Fitting a nanobody to a DUF982 protein

The surface covered by this nanobody is a largely nonpolar patch of helix, bordered by charged residues and a loop. It belongs to a DUF982 domain-containing protein from an unclassified Sinorhizobium.

Target: MEDRKPFDPLTFETGRKPGEWRDIGNTADVALWLMQEWRGDPDGEAYQTALKVCLWVLDGQLPADDAREAFKAALKEAGLFFRE

Starting nanobody: EVQLQASGGGFVQPGGSLRLSCAASGYTKTINIIGWFRQAPGKEREFVSAISWRGGGDTYYADSVKGRFTISRDNSKNTVYLQMNSLRAEDTATYYCAPLFDLLFVKYINYLSYWGQGTQVTVSS

Here is the predicted structure of the unmutated complex.
Amino acid sequence: MEDRKPFDPLTFETGRKPGEWRDIGNTADVALWLMQEWRGDPDGEAYQTALKVCLWVLDGQLPADDAREAFKAALKEAGLFFRE
Amino acid sequence: EVQLQASGGGFVQPGGSLRLSCAASGYTKTINIIGWFRQAPGKEREFVSAISWRGGGDTYYADSVKGRFTISRDNSKNTVYLQMNSLRAEDTATYYCAPLFDLLFVKYINYLSYWGQGTQVTVSS
């Protein structure tokens, strides 16, 4: 509940509508976004990898920065921009 | 956005049956698994059952409901059903449905609390 596995935030394009950006700064929020709001291809390799990395980070098996990097890869795969 | 709406609850005597429905709408491409959860007053939300939304339709059950509850889906209606038989007083709870990528996300159920209102099941004499 309490350990959301935070990382240095980034701002990203949501893909829900033109010009919409959001900040994100923890692994739990990345997992929720990928499961509930994601507009990219759900069969994308980087997308699926990002979900698996989030599980491992939440379970304490990987550092939170790995989720940050996996999310950036998923955004790139989907053609969505981000700023760090 | 993914939207899931649970319905079909009611009052039933012990030993009775109910069928719950979970209707999916919106951007459902990212749903991998749909899970049923329940929460009794004063208790934490607990896993009940799940079914693969994509792929082969694999089913999963908590030990406390195995053999009594059956989960199924109707692809044409974007709906998952939970058939609850042989109901007991301990099954009294608000039932919720939620999307999951993997069953390991059940550990993080608090992140799913933003999904809709649940449906009340009350089992009483």
């Amino acid at each position: 509940m309490e350990d959301r596995k935070p990382f240095d935030p980034l701002t990203f394009e949501t893909g829900r509508k033109p010009g919409e950006w959001r900040d994100i700064g923890n692994t739990a929020d990345v997992a929720l976004w990928l499961m509930q709001e994601w507009r990219g291809d759900p069969d994308g390799e980087a997308y699926q990898t990002a979900l698996k990395v989030c599980l491992w980070v939440l379970d304490g098996q990987l550092p939170a920065d790995d989720a940050r990097e996996a999310f950036k890869a998923a955004l790139k795969e989907a053609g969505l921009f981000f700023r760090e | 956005e993914v939207q899931l709406q649970a319905s079909g609850g009611g009052f039933v005597q012990p030993g009775g049956s109910l069928r719950l429905s979970c209707a999916a709408s919106g951007y459902t491409k990212t749903i991998n698994i749909i899970g049923w959860f329940r929460q009794a007053p004063g208790k934490e939300r607990e896993f009940v059952s799940a079914i693969s939304w994509r792929g082969g339709g694999d089913t999963y059950y908590a030990d406390s409901v195995k053999g009594r509850f059956t989960i199924s889906r109707d692809n044409s209606k974007n709906t998952v059903y939970l058939q609850m038989n042989s109901l007991r007083a301990e099954d009294t709870a608000t039932y919720y449905c939620a999307p999951l990528f993997d069953l390991l996300f059940v550990k993080y159920i608090n992140y799913l609390s933003y999904w809709g209102q649940g449906t009340q099941v009350t089992v009483s004499s």

Numbering is sequential along each chain, with no antibody scheme applied. The structures and binding effects below, however plausible, are computed and not measured. Every mutation is in the binder, and each variant is compared with the reference, the best design up to that point.

The first variant combines Y27E and L104P. In CDR1, Y27 lies against target R39 and hydrogen-bonds to its backbone, while L104 in CDR3 rests on target L55. The pair is predicted to loosen the binder's hold, and no reliable complex emerges. Losing the ring or constraining the loop with proline could each be responsible.

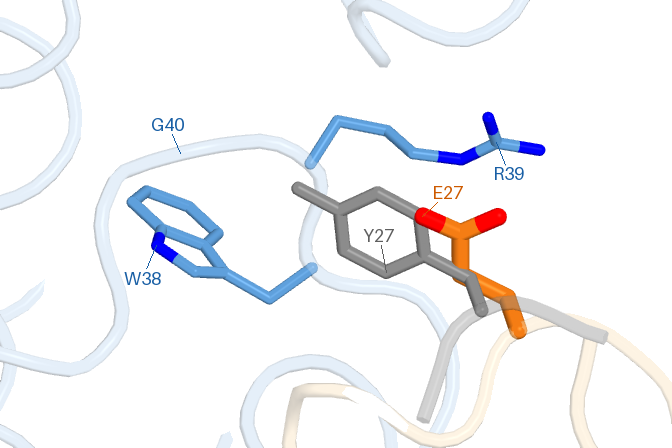
Y27E beside target W38, R39 and G40, with the old side chain gray, the new one orange and target residues blue. Dashes in these pictures mark polar contacts in a single prediction; the text follows the consensus of the predictions, so the two can differ.

Next come D102I, N110M and Y111P, all in CDR3. D102 has no persistent partner, N110 grazes target M1, and Y111 lies on target R4 and A28. Together the substitutions reduce predicted affinity. The binding mode becomes uncertain, so no contact explains the loss, although proline removes both a ring and a backbone hydrogen-bond donor.

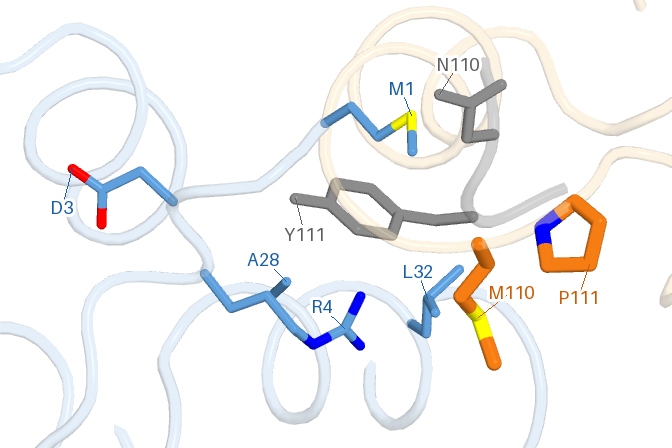
Y111P and N110M overlaid on the reference pose, near target M1, R4 and A28.

Y27I and Y111H replace the tyrosines that meet target R39 at one edge of the site and R4 and A28 at another. Per the model, they probably impair recognition. The binder cannot be placed with confidence, and the two effects cannot be separated.

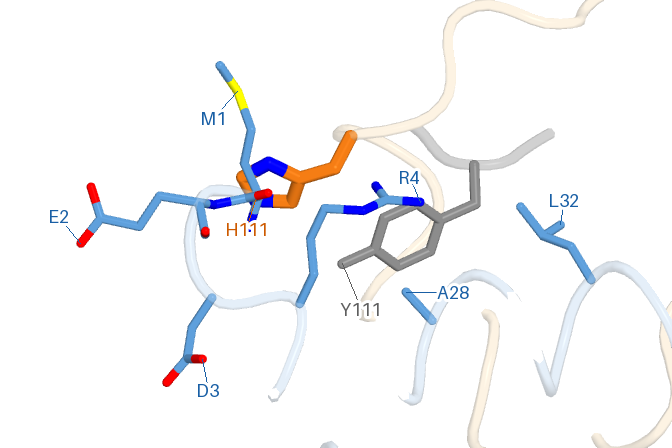
Y111H overlaid on the reference pose, near target D3, R4 and A28.

L104G removes the side chain resting on target L55. The variant is predicted to be strongly affinity-enhancing and becomes the reference. Glycine only brushes L55, but binder F105 now reaches target L58, Y114 meets target Q36, and Y27 bonds to the backbone of target G40. Less bulk or more backbone freedom may let the loop settle, so giving up one contact can improve the whole fit.

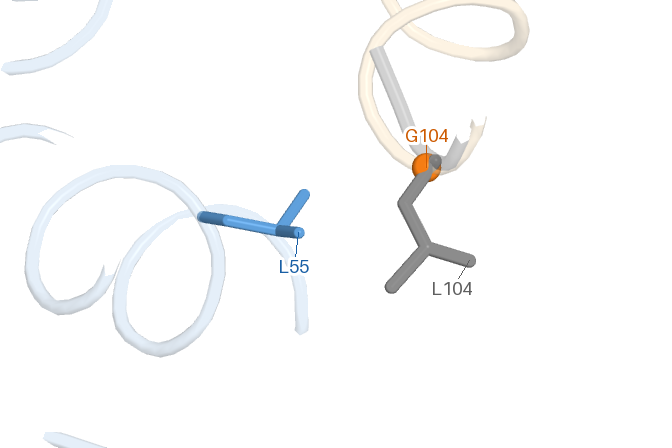
L104G beside target L55.

F101S and D102S alter adjacent residues. F101 spreads across target M35, Q48, L51 and K52, whereas D102 just skims target L55. The modelled hold is looser. S101 keeps M35 and L51 but loses Q48 and K52, and CDR1 loses contacts with target G40 and P42. The missing ring is the likelier cause, though it is not tested alone.

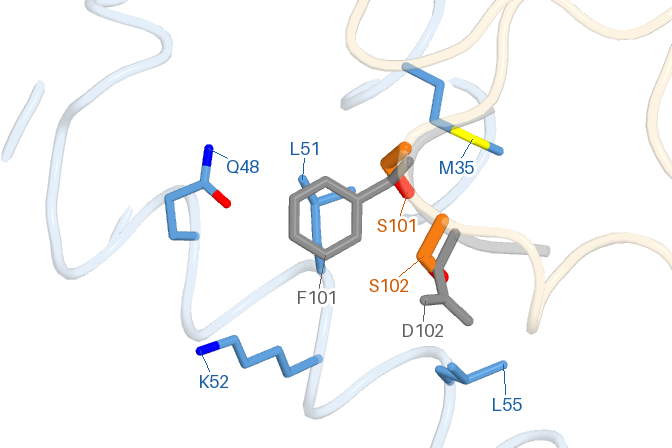
F101S and D102S among target M35, Q48, L51, K52 and L55.

S113D changes a CDR3 serine in marginal contact with target L32. The substitution lowers computed affinity. Aspartate makes the same faint contact, so the contacts offer no explanation, though a charge near leucine may be costly.

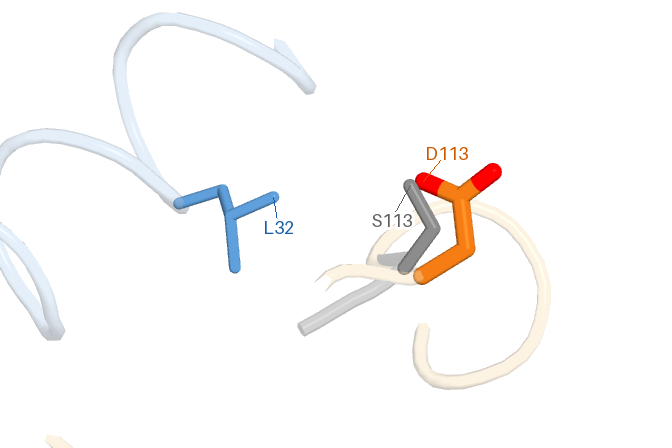
S113D beside target L32.

Y27S is paired with F105Y. Y27 meets target R39 and G40, and F105 sits among target A31, M35, L51, L55 and L58. In the model, recognition probably suffers. S27 has no lasting contact, while Y105 keeps its neighbors and adds hydrogen bonds to the backbone of L51 and L55. These may not repay the burial of a hydroxyl, or the loss at position 27 may outweigh them.

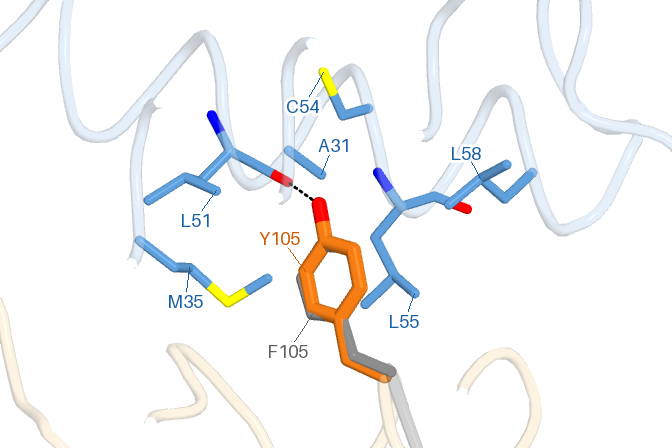
F105Y among target A31, M35, L51, L55 and L58.

Y108W enlarges a CDR3 tyrosine that lies on target L55, L58 and D59 and hydrogen-bonds to the last two. The prediction marks it as strongly affinity-lowering, with no dependable pose. Tryptophan is bulkier and lacks the hydroxyl, so it probably cannot reproduce this combination of packing and polar bonding.

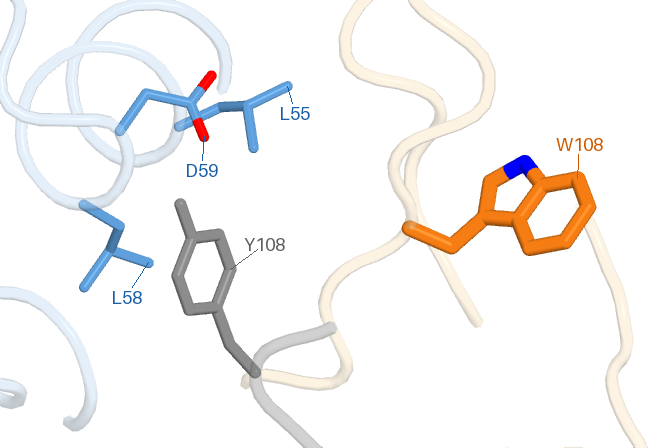
Y108W overlaid on the reference pose, beside target L55, L58 and D59.

Y27Q replaces the ring that lies on target R39 and bonds to the G40 backbone. It leaves the predicted hold about as it was, and the reference stays. Glutamine keeps the G40 bond, and binder E1 gains contacts with target E37 and W38. The ring therefore appears dispensable when the hydrogen bond survives.

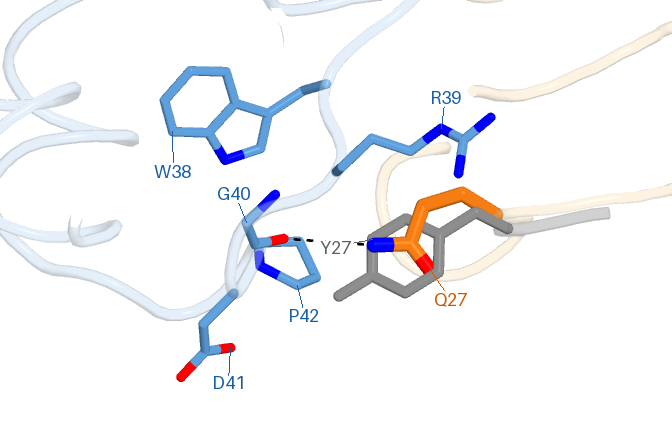
Y27Q beside target R39, G40 and P42.

G104I and K107N change the glycine near target L55 and the lysine that forms a salt bridge with target D59. Predicted affinity falls sharply, and no convincing complex is found. Renewed bulk at 104 and the loss of a complementary charge are both plausible causes.

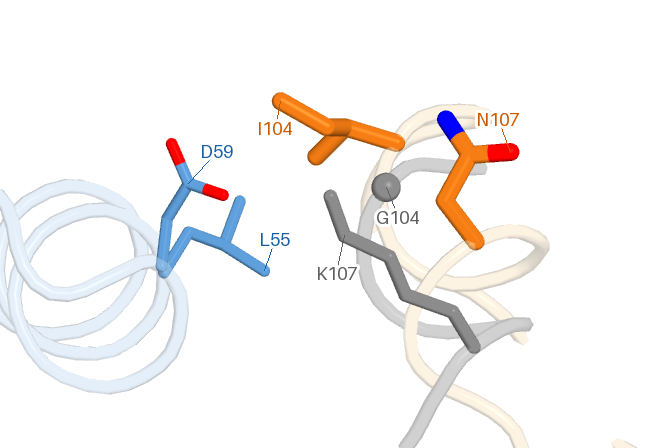
G104I and K107N beside target L55 and D59.

The next variant carries K29A, Y111L and S113D. K29 in CDR1 rests on target P42, Y111 packs and hydrogen-bonds with target D3 and R4, and S113 grazes target L32. Per the model, the set probably enhances recognition, and all three mutations enter the reference. A29 still meets P42, D113 still grazes L32, and L111 gives up the D3 hydrogen bond but reaches target A28. Since S113D alone was unfavorable, the gain presumably involves one or both of the others.

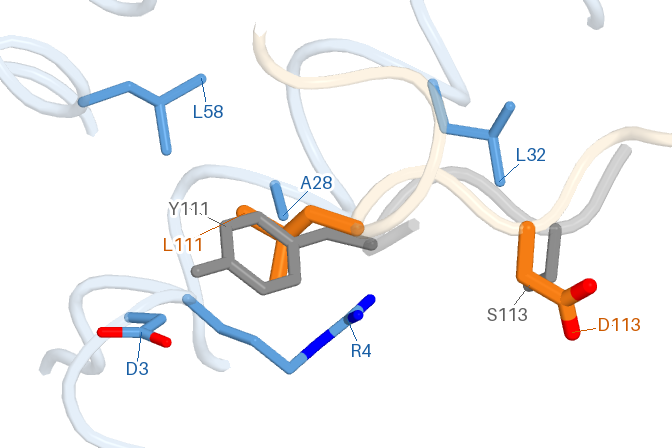
Y111L and S113D near target D3, R4, A28 and L32.

F101L and G104F shrink the residue covering target M35, Q48, L51 and K52 and enlarge the one beside target L55. The variant is predicted to be strongly affinity-lowering, and its placement is unresolved. Leucine may underfill the first site, or phenylalanine may crowd the second.

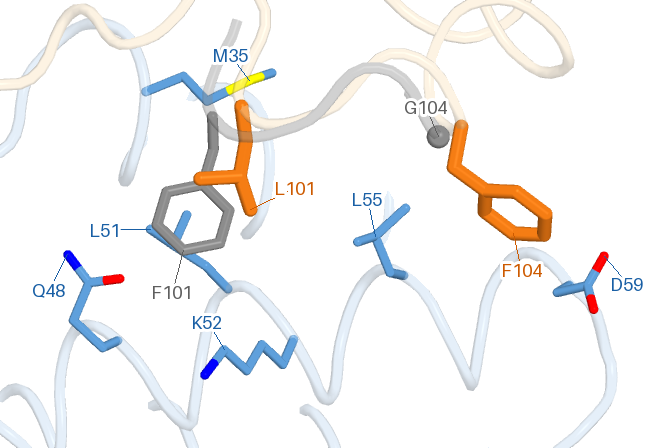
F101L and G104F near target M35, Q48, L51, K52 and L55.

Y27Q returns with T30A. Here Y27 touches target R39, G40 and P42, and T30 also rests on P42. The predicted hold tightens, and both mutations are kept. Q27 preserves the G40 bond, A30 stays on P42, and binder E1 gains contacts with target W38 and R39, although binder V2 and P99 stop packing against target Q36. The earlier neutrality of Y27Q points toward T30A, but the background has changed and the two may cooperate.

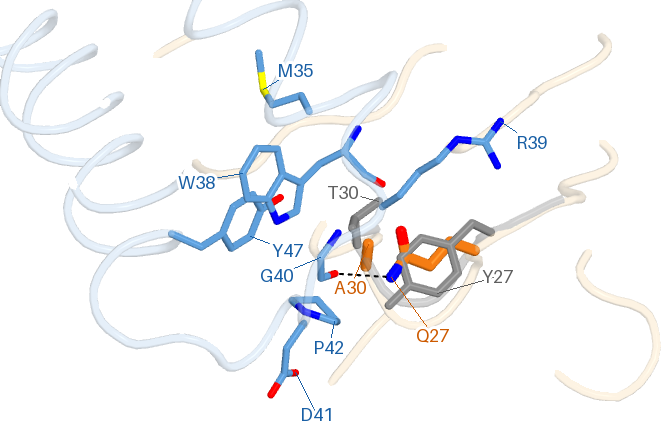
Y27Q and T30A along target R39, G40 and P42.

D102S is now joined by Y114F. D102 at this stage lies against target L55, and Y114 covers target L32 and Q36. The substitutions enhance computed affinity and are carried forward. S102 only skims L55, while F114 retains the packing without the former backbone hydrogen bond to Q36. Removing a charge and a hydroxyl near leucines may ease their burial, but neither mutation is isolated.

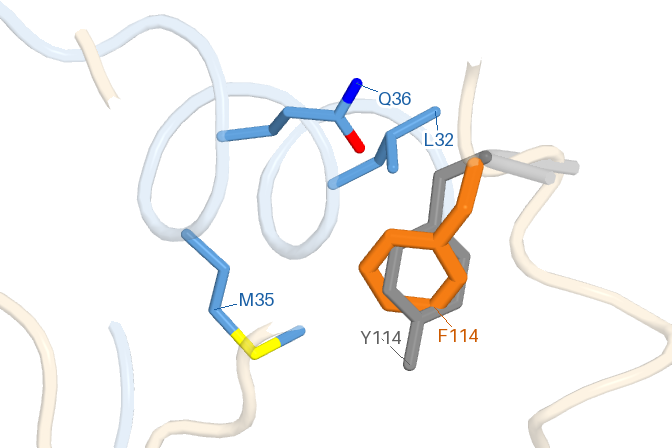
Y114F beside target L32, M35 and Q36.

F105M replaces the ring seated among target A31, M35, L51, L55 and L58. In the model, it probably impairs recognition severely, and no trustworthy pose remains. Methionine is also nonpolar, which suggests that this site needs the shape and rigidity of a ring as well.

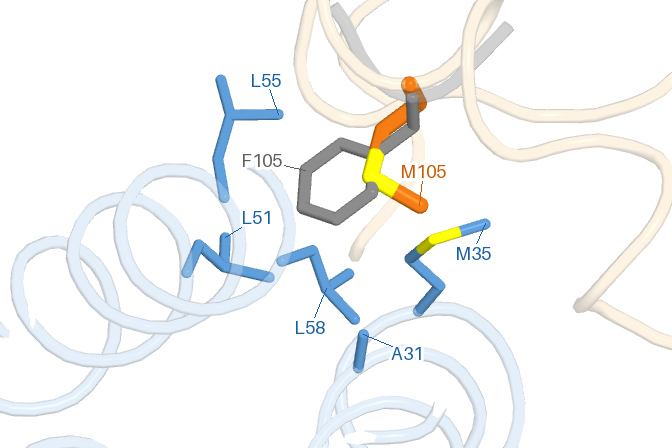
F105M among target A31, M35, L51, L55 and L58.

Y108V shortens the tyrosine that covers target L55 and L58 and hydrogen-bonds to L58 and D59. It is predicted to be strongly affinity-lowering. Valine touches only L58 and makes none of those bonds, and binder F105 loses L58 too. With both a larger and a smaller residue disfavored, tyrosine's reach and hydroxyl appear well matched to this spot.

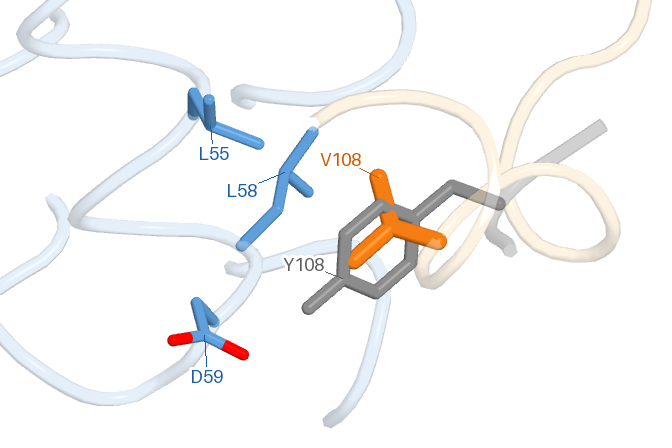
Y108V beside target L55, L58 and D59.

The best design overall carries Y27Q, K29A, T30A, D102S, L104G, Y111L, S113D and Y114F. Its interface is modelled with confidence, and it is predicted to bind far better than the starting nanobody.

Final nanobody: EVQLQASGGGFVQPGGSLRLSCAASGQTAAINIIGWFRQAPGKEREFVSAISWRGGGDTYYADSVKGRFTISRDNSKNTVYLQMNSLRAEDTATYYCAPLFSLGFVKYINLLDFWGQGTQVTVSS

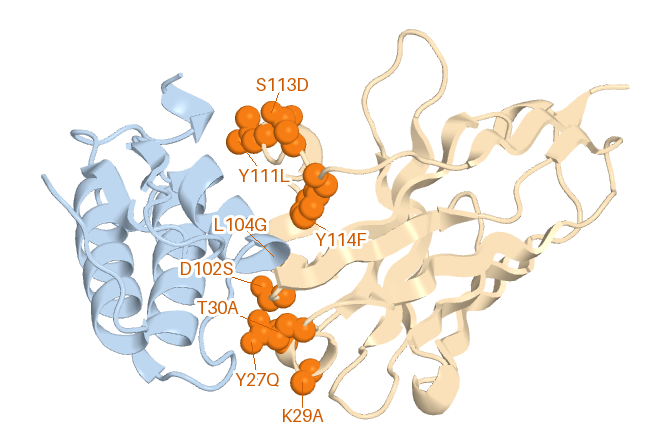
The final complex, with the target pale blue, the binder pale orange and side chains that differ from the start as orange spheres.

For this target, the predictions favor an interface carried by aromatic residues in CDR3: phenylalanine at 105 among target A31, M35, L51, L55 and L58, tyrosine at 108 bonding to target L58 and D59, and probably phenylalanine at 101 over target M35 and L51. Glycine at 104 appears to help them seat. Binder K107 and R54 complement target D59 and D43 in the final design, though neither is tested alone.

The edges allow more freedom. The favored combination has a hydrogen-bonding residue at binder position 27 for the target G40 backbone, small residues at 29, 30 and 102, and nonpolar ones at 111 and 114. The predictions argue against bulk at 104, against replacing the rings at 101, 105 and 108, and more tentatively against new prolines in CDR3. They also give no support to aspartate at 113 by itself, even though the best design carries it.